The starting design was a 64-residue helical minibinder, set against an ankyrin repeat domain-containing protein from Bacteroidota.

Target sequence: MPAVAHKSYAADPVDSKLVNEFVRIAHSDLNKLKEMLETTPNLLNAAWDWGNGDFETAIGAAGHMGLTETADYLIAKGARTDIFVLTMLGKTAIVKSLLSDYPNLLYSKGPHGLSLLHHAEKGGKKAEELLAYFQSLGLKEKKFN

Starting binder: SLNHYAVFLKLLEQYTKEFVENNKDLLKEELKKYAEKEGISEEDIKKIMDDYDEYYDLYLKQQK

Predicted structure:
Amino acid sequence: MPAVAHKSYAADPVDSKLVNEFVRIAHSDLNKLKEMLETTPNLLNAAWDWGNGDFETAIGAAGHMGLTETADYLIAKGARTDIFVLTMLGKTAIVKSLLSDYPNLLYSKGPHGLSLLHHAEKGGKKAEELLAYFQSLGLKEKKFN
Amino acid sequence: SLNHYAVFLKLLEQYTKEFVENNKDLLKEELKKYAEKEGISEEDIKKIMDDYDEYYDLYLKQQK
């Protein structure tokens, strides 16, 4: 075993227990999410691996749960977004443009394997046009294995 | 607005982890009855029950 190869010169990772908690509470408790983010700003884009590469961020949780207020809060703080979150938020022109440039995104897996169709459904009325659009393109699955 | 998954988690506190993990279908019926008894609106109960399978699977994933 090399005697000196064990420490990175990079900063330490964000505490994994905090990442797990932050992503978990993003599904259920916006007030706690705000408290945690104020205490530890670097949680903003932290991703938890639920297993076998099922990575999820807090904004990704808000996306597949249909939590518009939580998603808006995180975006206002500068969180990264994606086609899944934008779909739930009903950003129709943006999402259509992305699919025009990158058609293979239609079958991309969101958190837990949840599809764009699932996210459109969670968006409710504001995402109804996107729901119909995805269906017209042949997307039937709400979740991929 | 009301977070229905948070309400689901609160209702689940009445049951043991063992009961929850082994009784998915029975739990759904018991949660509906309990939510009615606790005065949760019919509209909110319907939303929770419509999404029950999703919430149940999410809860189990979060326990790992």
């Amino acid at each position: 075993m090399p005697a000196v190869a064990h420490k990175s010169y990079a900063a330490d990772p964000v505490d994994s227990k905090l990442v797990n908690e932050f992503v978990r509470i993003a599904h259920s408790d916006l007030n706690k999410l705000k408290e945690m983010l104020e205490t530890t700003p670097n949680l903003l884009n932290a991703a938890w691996d639920w297993g076998n590469g099922d990575f999820e961020t807090a904004i990704g949780a808000a996306g597949h749960m249909g939590l518009t207020e939580t998603a808006d809060y995180l975006i206002a703080k500068g969180a990264r977004t994606d086609i899944f979150v934008l779909t739930m938020l009903g950003k129709t022109a943006i999402v259509k443009s992305l699919l025009s440039d990158y058609p293979n995104l239609l079958y991309s897996k969101g958190p837990h394997g949840l599809s764009l169709l699932h996210h459109a459904e969670k968006g409710g009325k504001k995402a109804e046009e996107l729901l119909a659009y995805f269906q017209s393109l042949g997307l039937k699955e709400k979740k991929f294995n | 607005s009301l977070n229905h998954y948070a309400v689901f988690l609160k209702l689940l506190e009445q049951y043991t982890k063992e009961f929850v993990e082994n009784n998915k279908d029975l739990l759904k019926e018991e949660l509906k009855k309990y939510a009615e008894k606790e005065g949760i609106s019919e509209e909110d109960i319907k939303k929770i029950m419509d999404d029950y399978d999703e919430y149940y699977d999410l809860y189990l994933k979060q326990q790992k």

The binder met the target with both ends of its chain. Near its N-terminus, loop residue N3 and helix 1 residues Y5 and A6 gathered around target H27 and S28, with Y5 also reaching target M65. Helix 4 supplied the rest: D51 and E54 paired with target K122, Y55 and L58 lay against target M65, and K61 and Q62 sat beside target W50.

All structures and outcomes here were computed, not measured. Each candidate was a mutation of the reference, meaning the best design up to that point, and was compared with it.

## Candidate 1: K61→Y

Binder K61, in helix 4, lay against target W50 and H112 and formed a salt bridge with target D54. The K61→Y change was predicted to help binding, and this candidate became the reference. Tyrosine kept both packing partners and replaced the salt bridge with a hydrogen bond to D54, while binder N3 gained a hydrogen bond to the backbone of target S28. A broad ring probably suits these aromatic neighbours better than a flexible lysine, and its hydroxyl can still serve the aspartate.

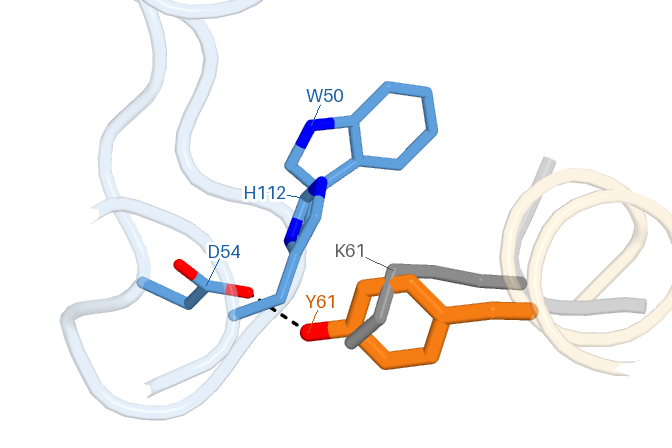
K61→Y beside target W50, D54 and H112, with the old side chain gray, the new one orange and target residues blue. Dashes in these pictures mark polar contacts in a single prediction; the text counts only contacts that most of the models share.

## Candidate 2: Y5→F

Binder Y5, in helix 1, touched target H27, S28 and M65. Computed against the reference, Y5→F was strongly negative for binding. No reliable binding pose emerged. Phenylalanine lacks only the hydroxyl, but no hydrogen bond to the target had been seen for that group, so the contacts did not explain the size of the loss.

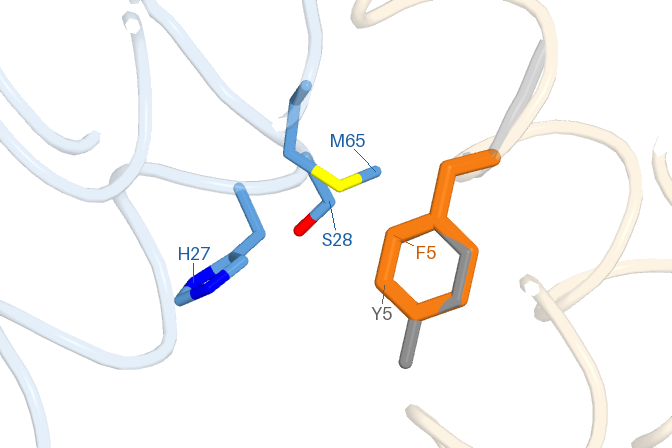
Y5→F overlaid on the reference pose, near target H27, S28 and M65.

## Candidate 3: Y55→A

Binder Y55 rested on target M65 from helix 4. Carrying Y55→A, the binder was impaired in predicted binding. Alanine made no lasting contact, and three others disappeared: binder Y5 with target S28, binder L58 with target H27, and binder Q62 with target R24. Methionine packs well against aromatic rings, and a methyl group was probably too short to substitute.

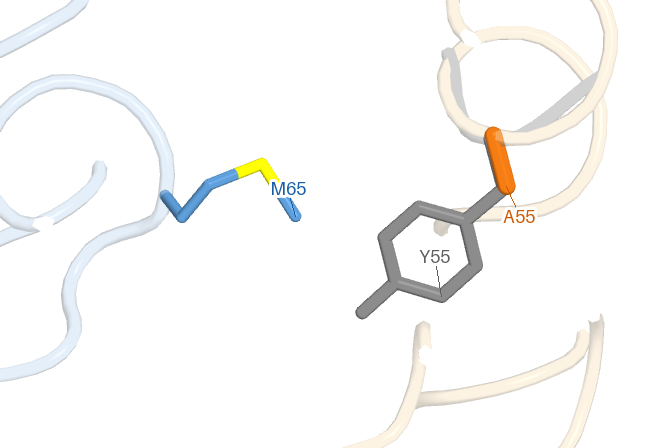
Y55→A next to target M65.

## Candidate 4: Y61→N

The binder's recently introduced Y61 contacted target W50 and H112 and hydrogen-bonded to target D54. The modelled effect of Y61→N on affinity was severely detrimental. The binder could no longer be placed with confidence. Asparagine can donate hydrogen bonds, but it probably lacks the reach and packing surface that lysine and tyrosine both offered.

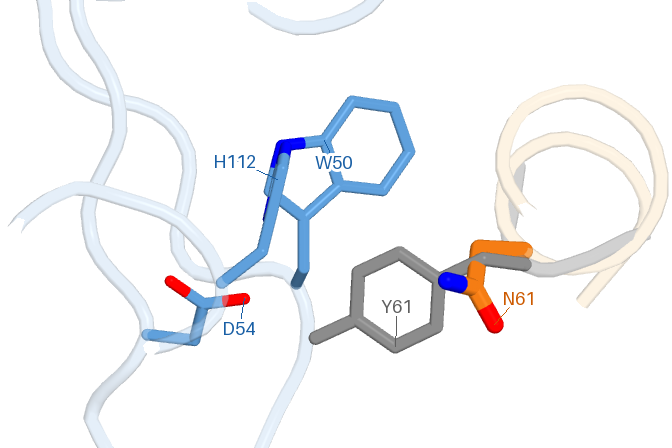
Y61→N overlaid on the reference pose, near target W50, D54 and H112.

## Candidate 5: Q62→D

Binder Q62, in helix 4, touched target R24 and W50, with a hydrogen bond to target H27 and a backbone hydrogen bond to R24. With Q62→D, affinity was expected to fall sharply, and the prediction gave no dependable pose. An acid near arginine may look attractive, but aspartate is shorter than glutamine, cannot donate a hydrogen bond and fits helices less well. Any of these could have contributed.

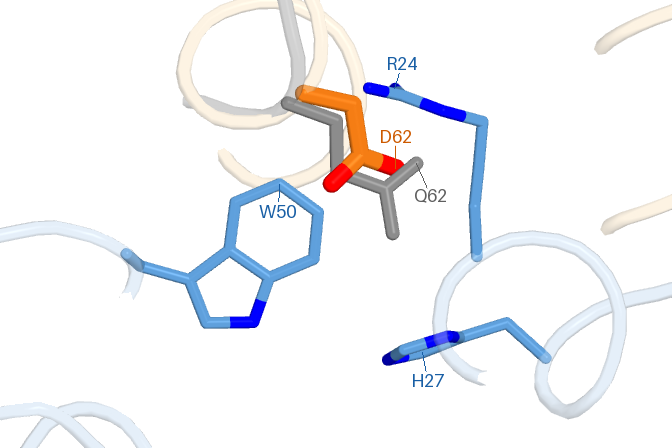
Q62→D overlaid on the reference pose, near target R24, H27 and W50.

## Candidate 6: L58→I

Binder L58, in helix 4, sat against target H27 and M65. L58→I was predicted to be roughly binding-neutral, so the reference stayed. Isoleucine kept M65 and exchanged H27 for target H64, while binder Q62 lost its backbone hydrogen bond to target R24. The site seemed to accept either branching pattern in a hydrophobic side chain of this size.

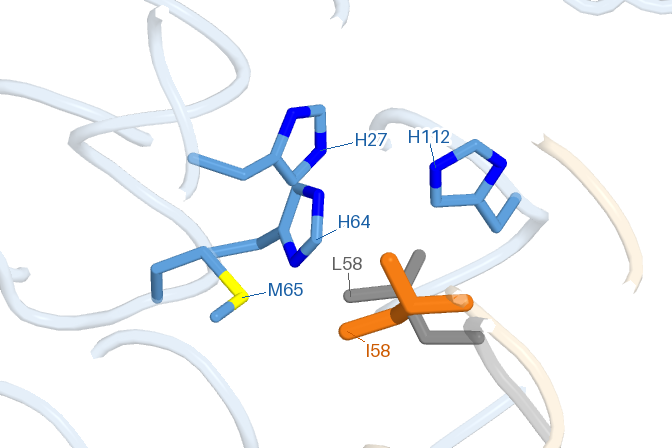
L58→I among target H27, H64, M65 and H112.

## Candidate 7: N3→I

From the binder's N-terminal loop, N3 hydrogen-bonded to the backbones of target H27 and S28 and also pressed against S28. The N3→I change was predicted to hurt binding badly, leaving no trustworthy pose. Isoleucine is similar in size, but its side chain cannot form hydrogen bonds and would probably cover the target's backbone groups without satisfying them.

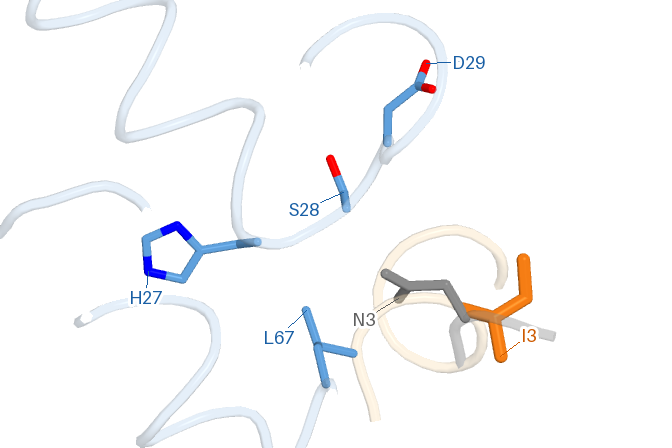
N3→I overlaid on the reference pose, near target H27, S28, D29 and L67.

## Candidate 8: E54→S

Binder E54 formed one of the salt bridges from helix 4 to target K122. The computed outcome of E54→S, relative to the reference, was heavily negative for binding. The complex had no well-defined arrangement. Serine gives up both the charge and the length of glutamate, so it probably could not engage the lysine.

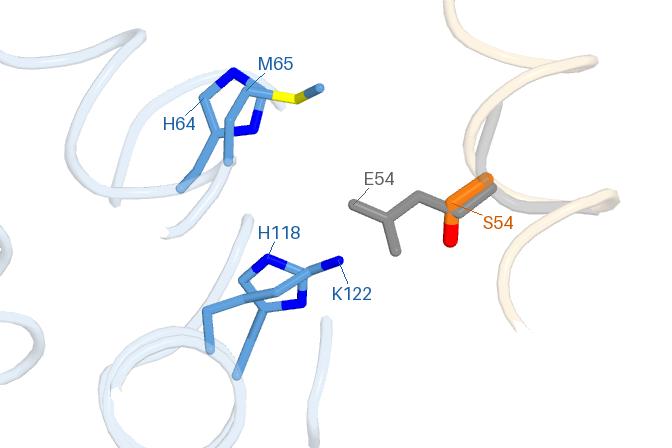
E54→S overlaid on the reference pose, near target H64, M65, H118 and K122.

## Candidate 9: E54→R

The same binder glutamate, paired with target K122, was next replaced by arginine. With E54→R, the binder was greatly impaired in modelled binding and found no convincing placement. Arginine is long but would put a positive charge beside the lysine. Repulsion may have contributed, although the serine result suggested that losing the acid was damaging enough.

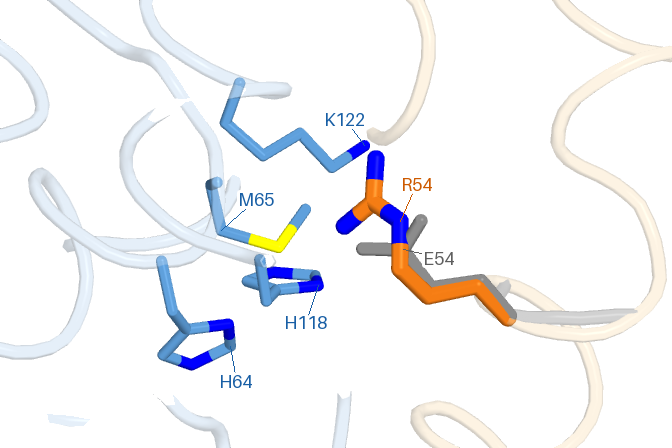
E54→R overlaid on the reference pose, near target H64, M65, H118 and K122.

## Candidate 10: K64→D

K64, the binder's C-terminal residue, hydrogen-bonded to the backbone of target W50 in the reference. The predicted effect of K64→D on affinity was strongly detrimental, and the pose became uncertain. Aspartate reverses the charge and cannot donate a hydrogen bond as lysine can. It might also be unwelcome near the acidic target D54, though no contact showed this.

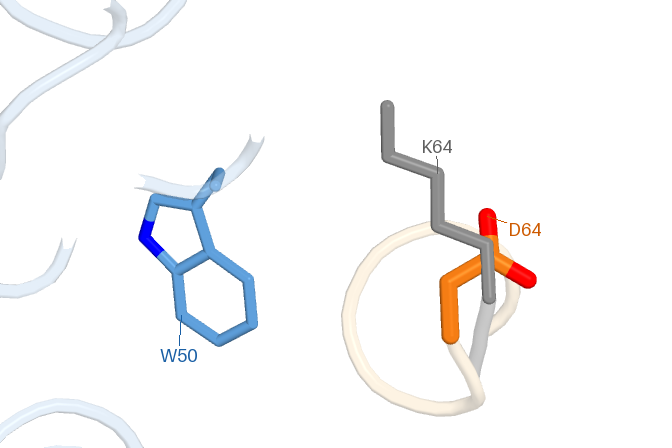
K64→D overlaid on the reference pose, near target W50.

## Candidate 11: E54→Y

This mutation put an aromatic ring in place of binder E54, the salt-bridge partner of target K122. With E54→Y, affinity was expected to drop steeply. No credible pose was obtained. Small, positive and aromatic replacements had now fared alike, and the simplest inference was that all three lacked the negative charge.

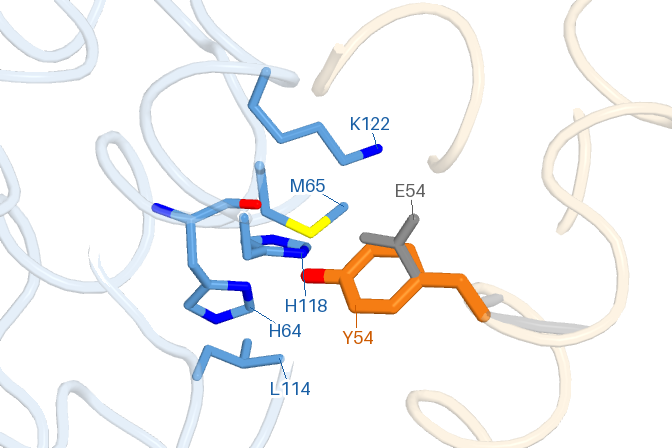
E54→Y overlaid on the reference pose, near target H64, M65, L114, H118 and K122.

## Candidate 12: Y5→S

Binder Y5 still bridged target H27, S28 and M65 in the reference. Y5→S was a large predicted loss for binding, with no settled position for the binder. Serine retains a hydroxyl but cannot span these residues. Together with the phenylalanine result, this suggested that neither a ring nor a hydroxyl alone could replace tyrosine.

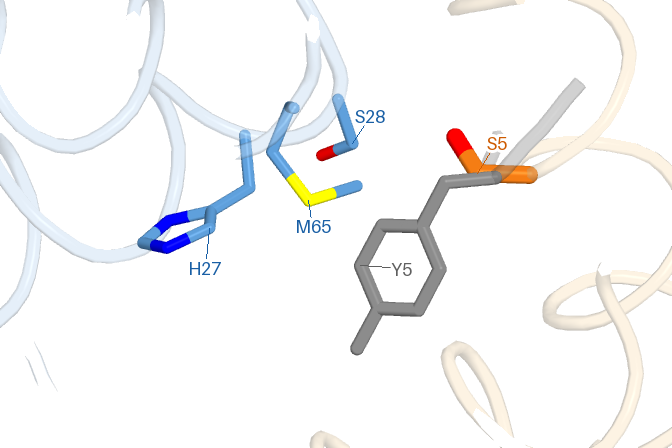
Y5→S overlaid on the reference pose, near target H27, S28 and M65.

## Candidate 13: D51→Y

Binder D51, a helical turn before E54, made the other salt bridge to target K122. The D51→Y change was predicted to hurt binding severely. The modelled pose was unreliable. Tyrosine removes the charge and adds considerable bulk, and either could have disrupted the pairing.

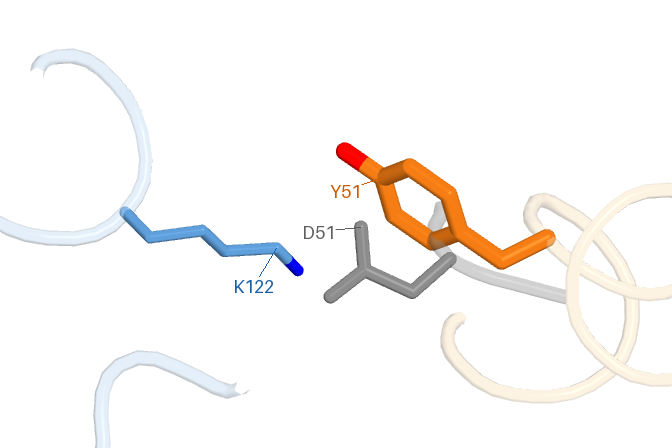
D51→Y next to target K122.

## Candidate 14: Y55→L

The ring of binder Y55 lay on target M65. Against the reference, Y55→L was computed to be sharply negative for binding and yielded no firm pose. Hydrophobic character alone was apparently insufficient, which pointed to a preference for tyrosine's shape or chemistry. The contacts did not reveal why leucine fared worse than alanine.

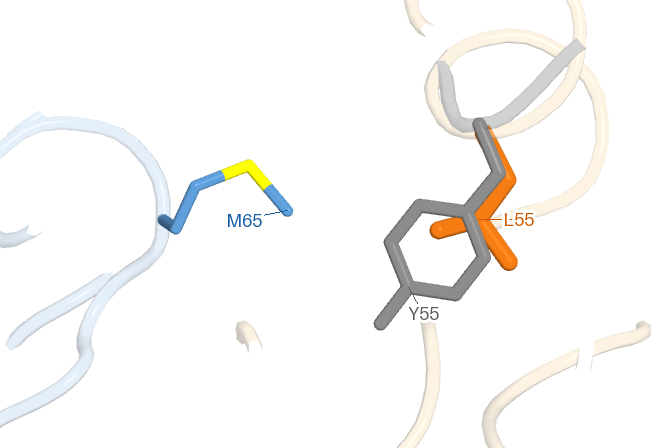
Y55→L overlaid on the reference pose, near target M65.

## Candidate 15: D51→E

Here binder D51, paired with target K122, was lengthened by one methylene group. Carrying D51→E, the binder was much impaired in predicted binding, and its placement was doubtful. Since the charge was preserved, charge alone could not account for this position. Both glutamate and tyrosine are larger than aspartate, so its short reach may have mattered.

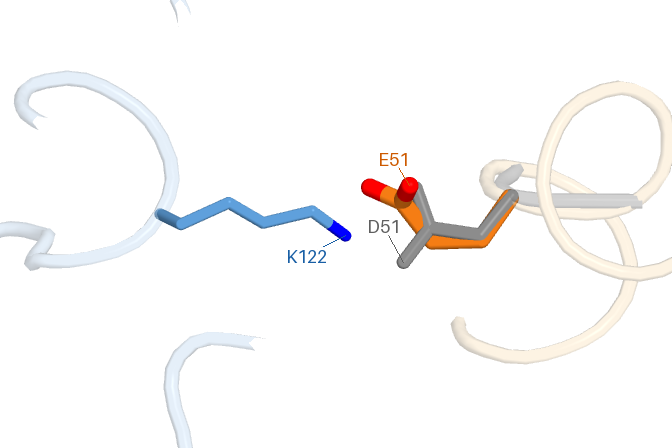
D51→E overlaid on the reference pose, near target K122.

## Candidate 16: L2→I

Binder L2, in the N-terminal loop, had no persistent contact with the target. The modelled effect of L2→I on affinity was beneficial, and this candidate, which retained Y61, became the reference. Isoleucine made no steady contact either, and the three contacts lost with Y55→A disappeared here too, so they were probably dispensable. The contacts did not explain the gain. Isoleucine's branching near the backbone may have steadied the loop beside binder N3, but that is conjecture.

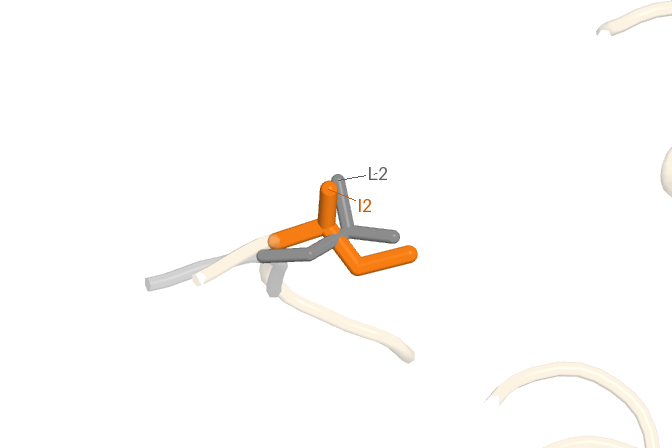
L2→I, with no target residue close enough to be drawn.

## Candidate 17: Y5→F

In the new reference, binder Y5 touched target H27 and M65. With Y5→F in this background, affinity was expected to decrease, though less drastically than before. This time a pose held, with phenylalanine against target H27, S28 and M65. Touching an extra residue therefore did not mean better predicted binding. Tyrosine was preferred in both backgrounds, suggesting a role for its hydroxyl that the contacts did not capture.

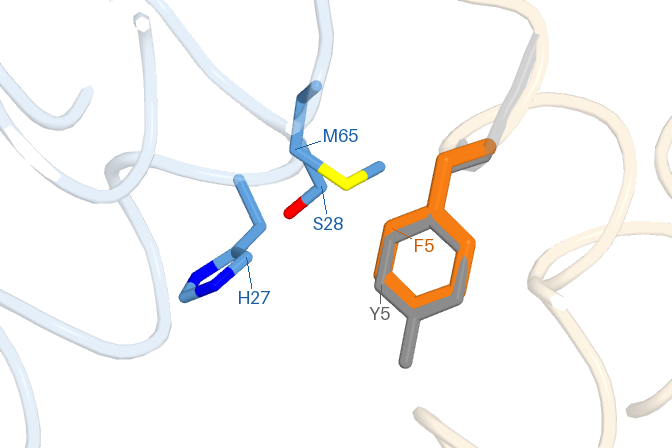
Y5→F beside target H27, S28 and M65.

## Candidate 18: N3→L

Binder N3 still hydrogen-bonded to the backbones of target H27 and S28 and nestled against S28. N3→L was a major predicted loss for binding, and no secure pose was found. Leucine resembles asparagine in shape but lacks its amide. As with isoleucine, the missing hydrogen bonds were the likely cause.

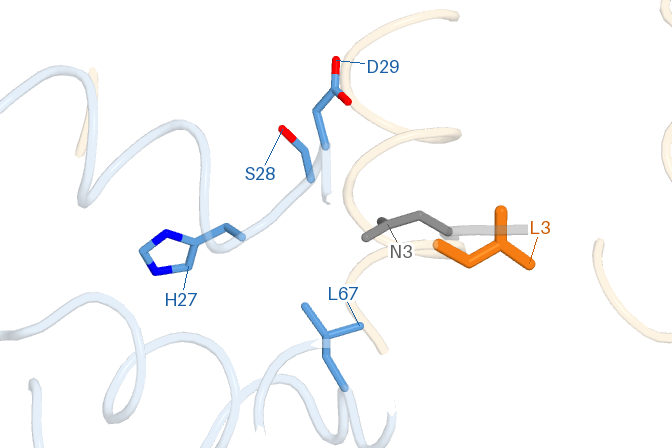
N3→L overlaid on the reference pose, near target H27, S28, D29 and L67.

## The resulting design

The best design overall was candidate 16, carrying L2→I + K61→Y. Its predicted binding was far better than that of the starting design, and its interface was modelled with confidence.

Final binder: SINHYAVFLKLLEQYTKEFVENNKDLLKEELKKYAEKEGISEEDIKKIMDDYDEYYDLYLYQQK

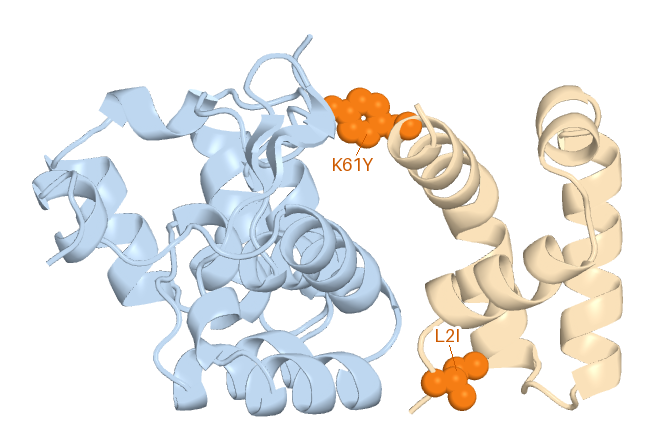
The whole final complex, with the target pale blue, the binder pale orange and the side chains changed by L2→I + K61→Y as orange spheres.

## What this target wants

Around target H27 and S28, the predictions favored a hydrogen-bonding amide at binder position 3 and a complete tyrosine at position 5, which also reached target M65. Binder A6 touched S28 but was never varied. Isoleucine was preferred to leucine at binder position 2, for reasons that remained unclear.

Along helix 4, the predictions favored two acids facing target K122, specifically aspartate at binder position 51 and glutamate at 54. Over target M65, they favored tyrosine at binder position 55 and accepted leucine or isoleucine at 58. Beside target W50, they favored tyrosine at binder position 61, which could both pack and hydrogen-bond to target D54, along with glutamine at 62 and lysine at 64, each tested only against aspartate.

The predictions argued against hydrophobic replacements at binder position 3, small side chains at 5, 55 and 61, loss of either acid facing target K122, and aspartate at 62 or 64. Even mild-looking swaps such as Y5→F and D51→E lowered predicted binding, so exact length and polar groups appeared to matter as much as the general class of side chain.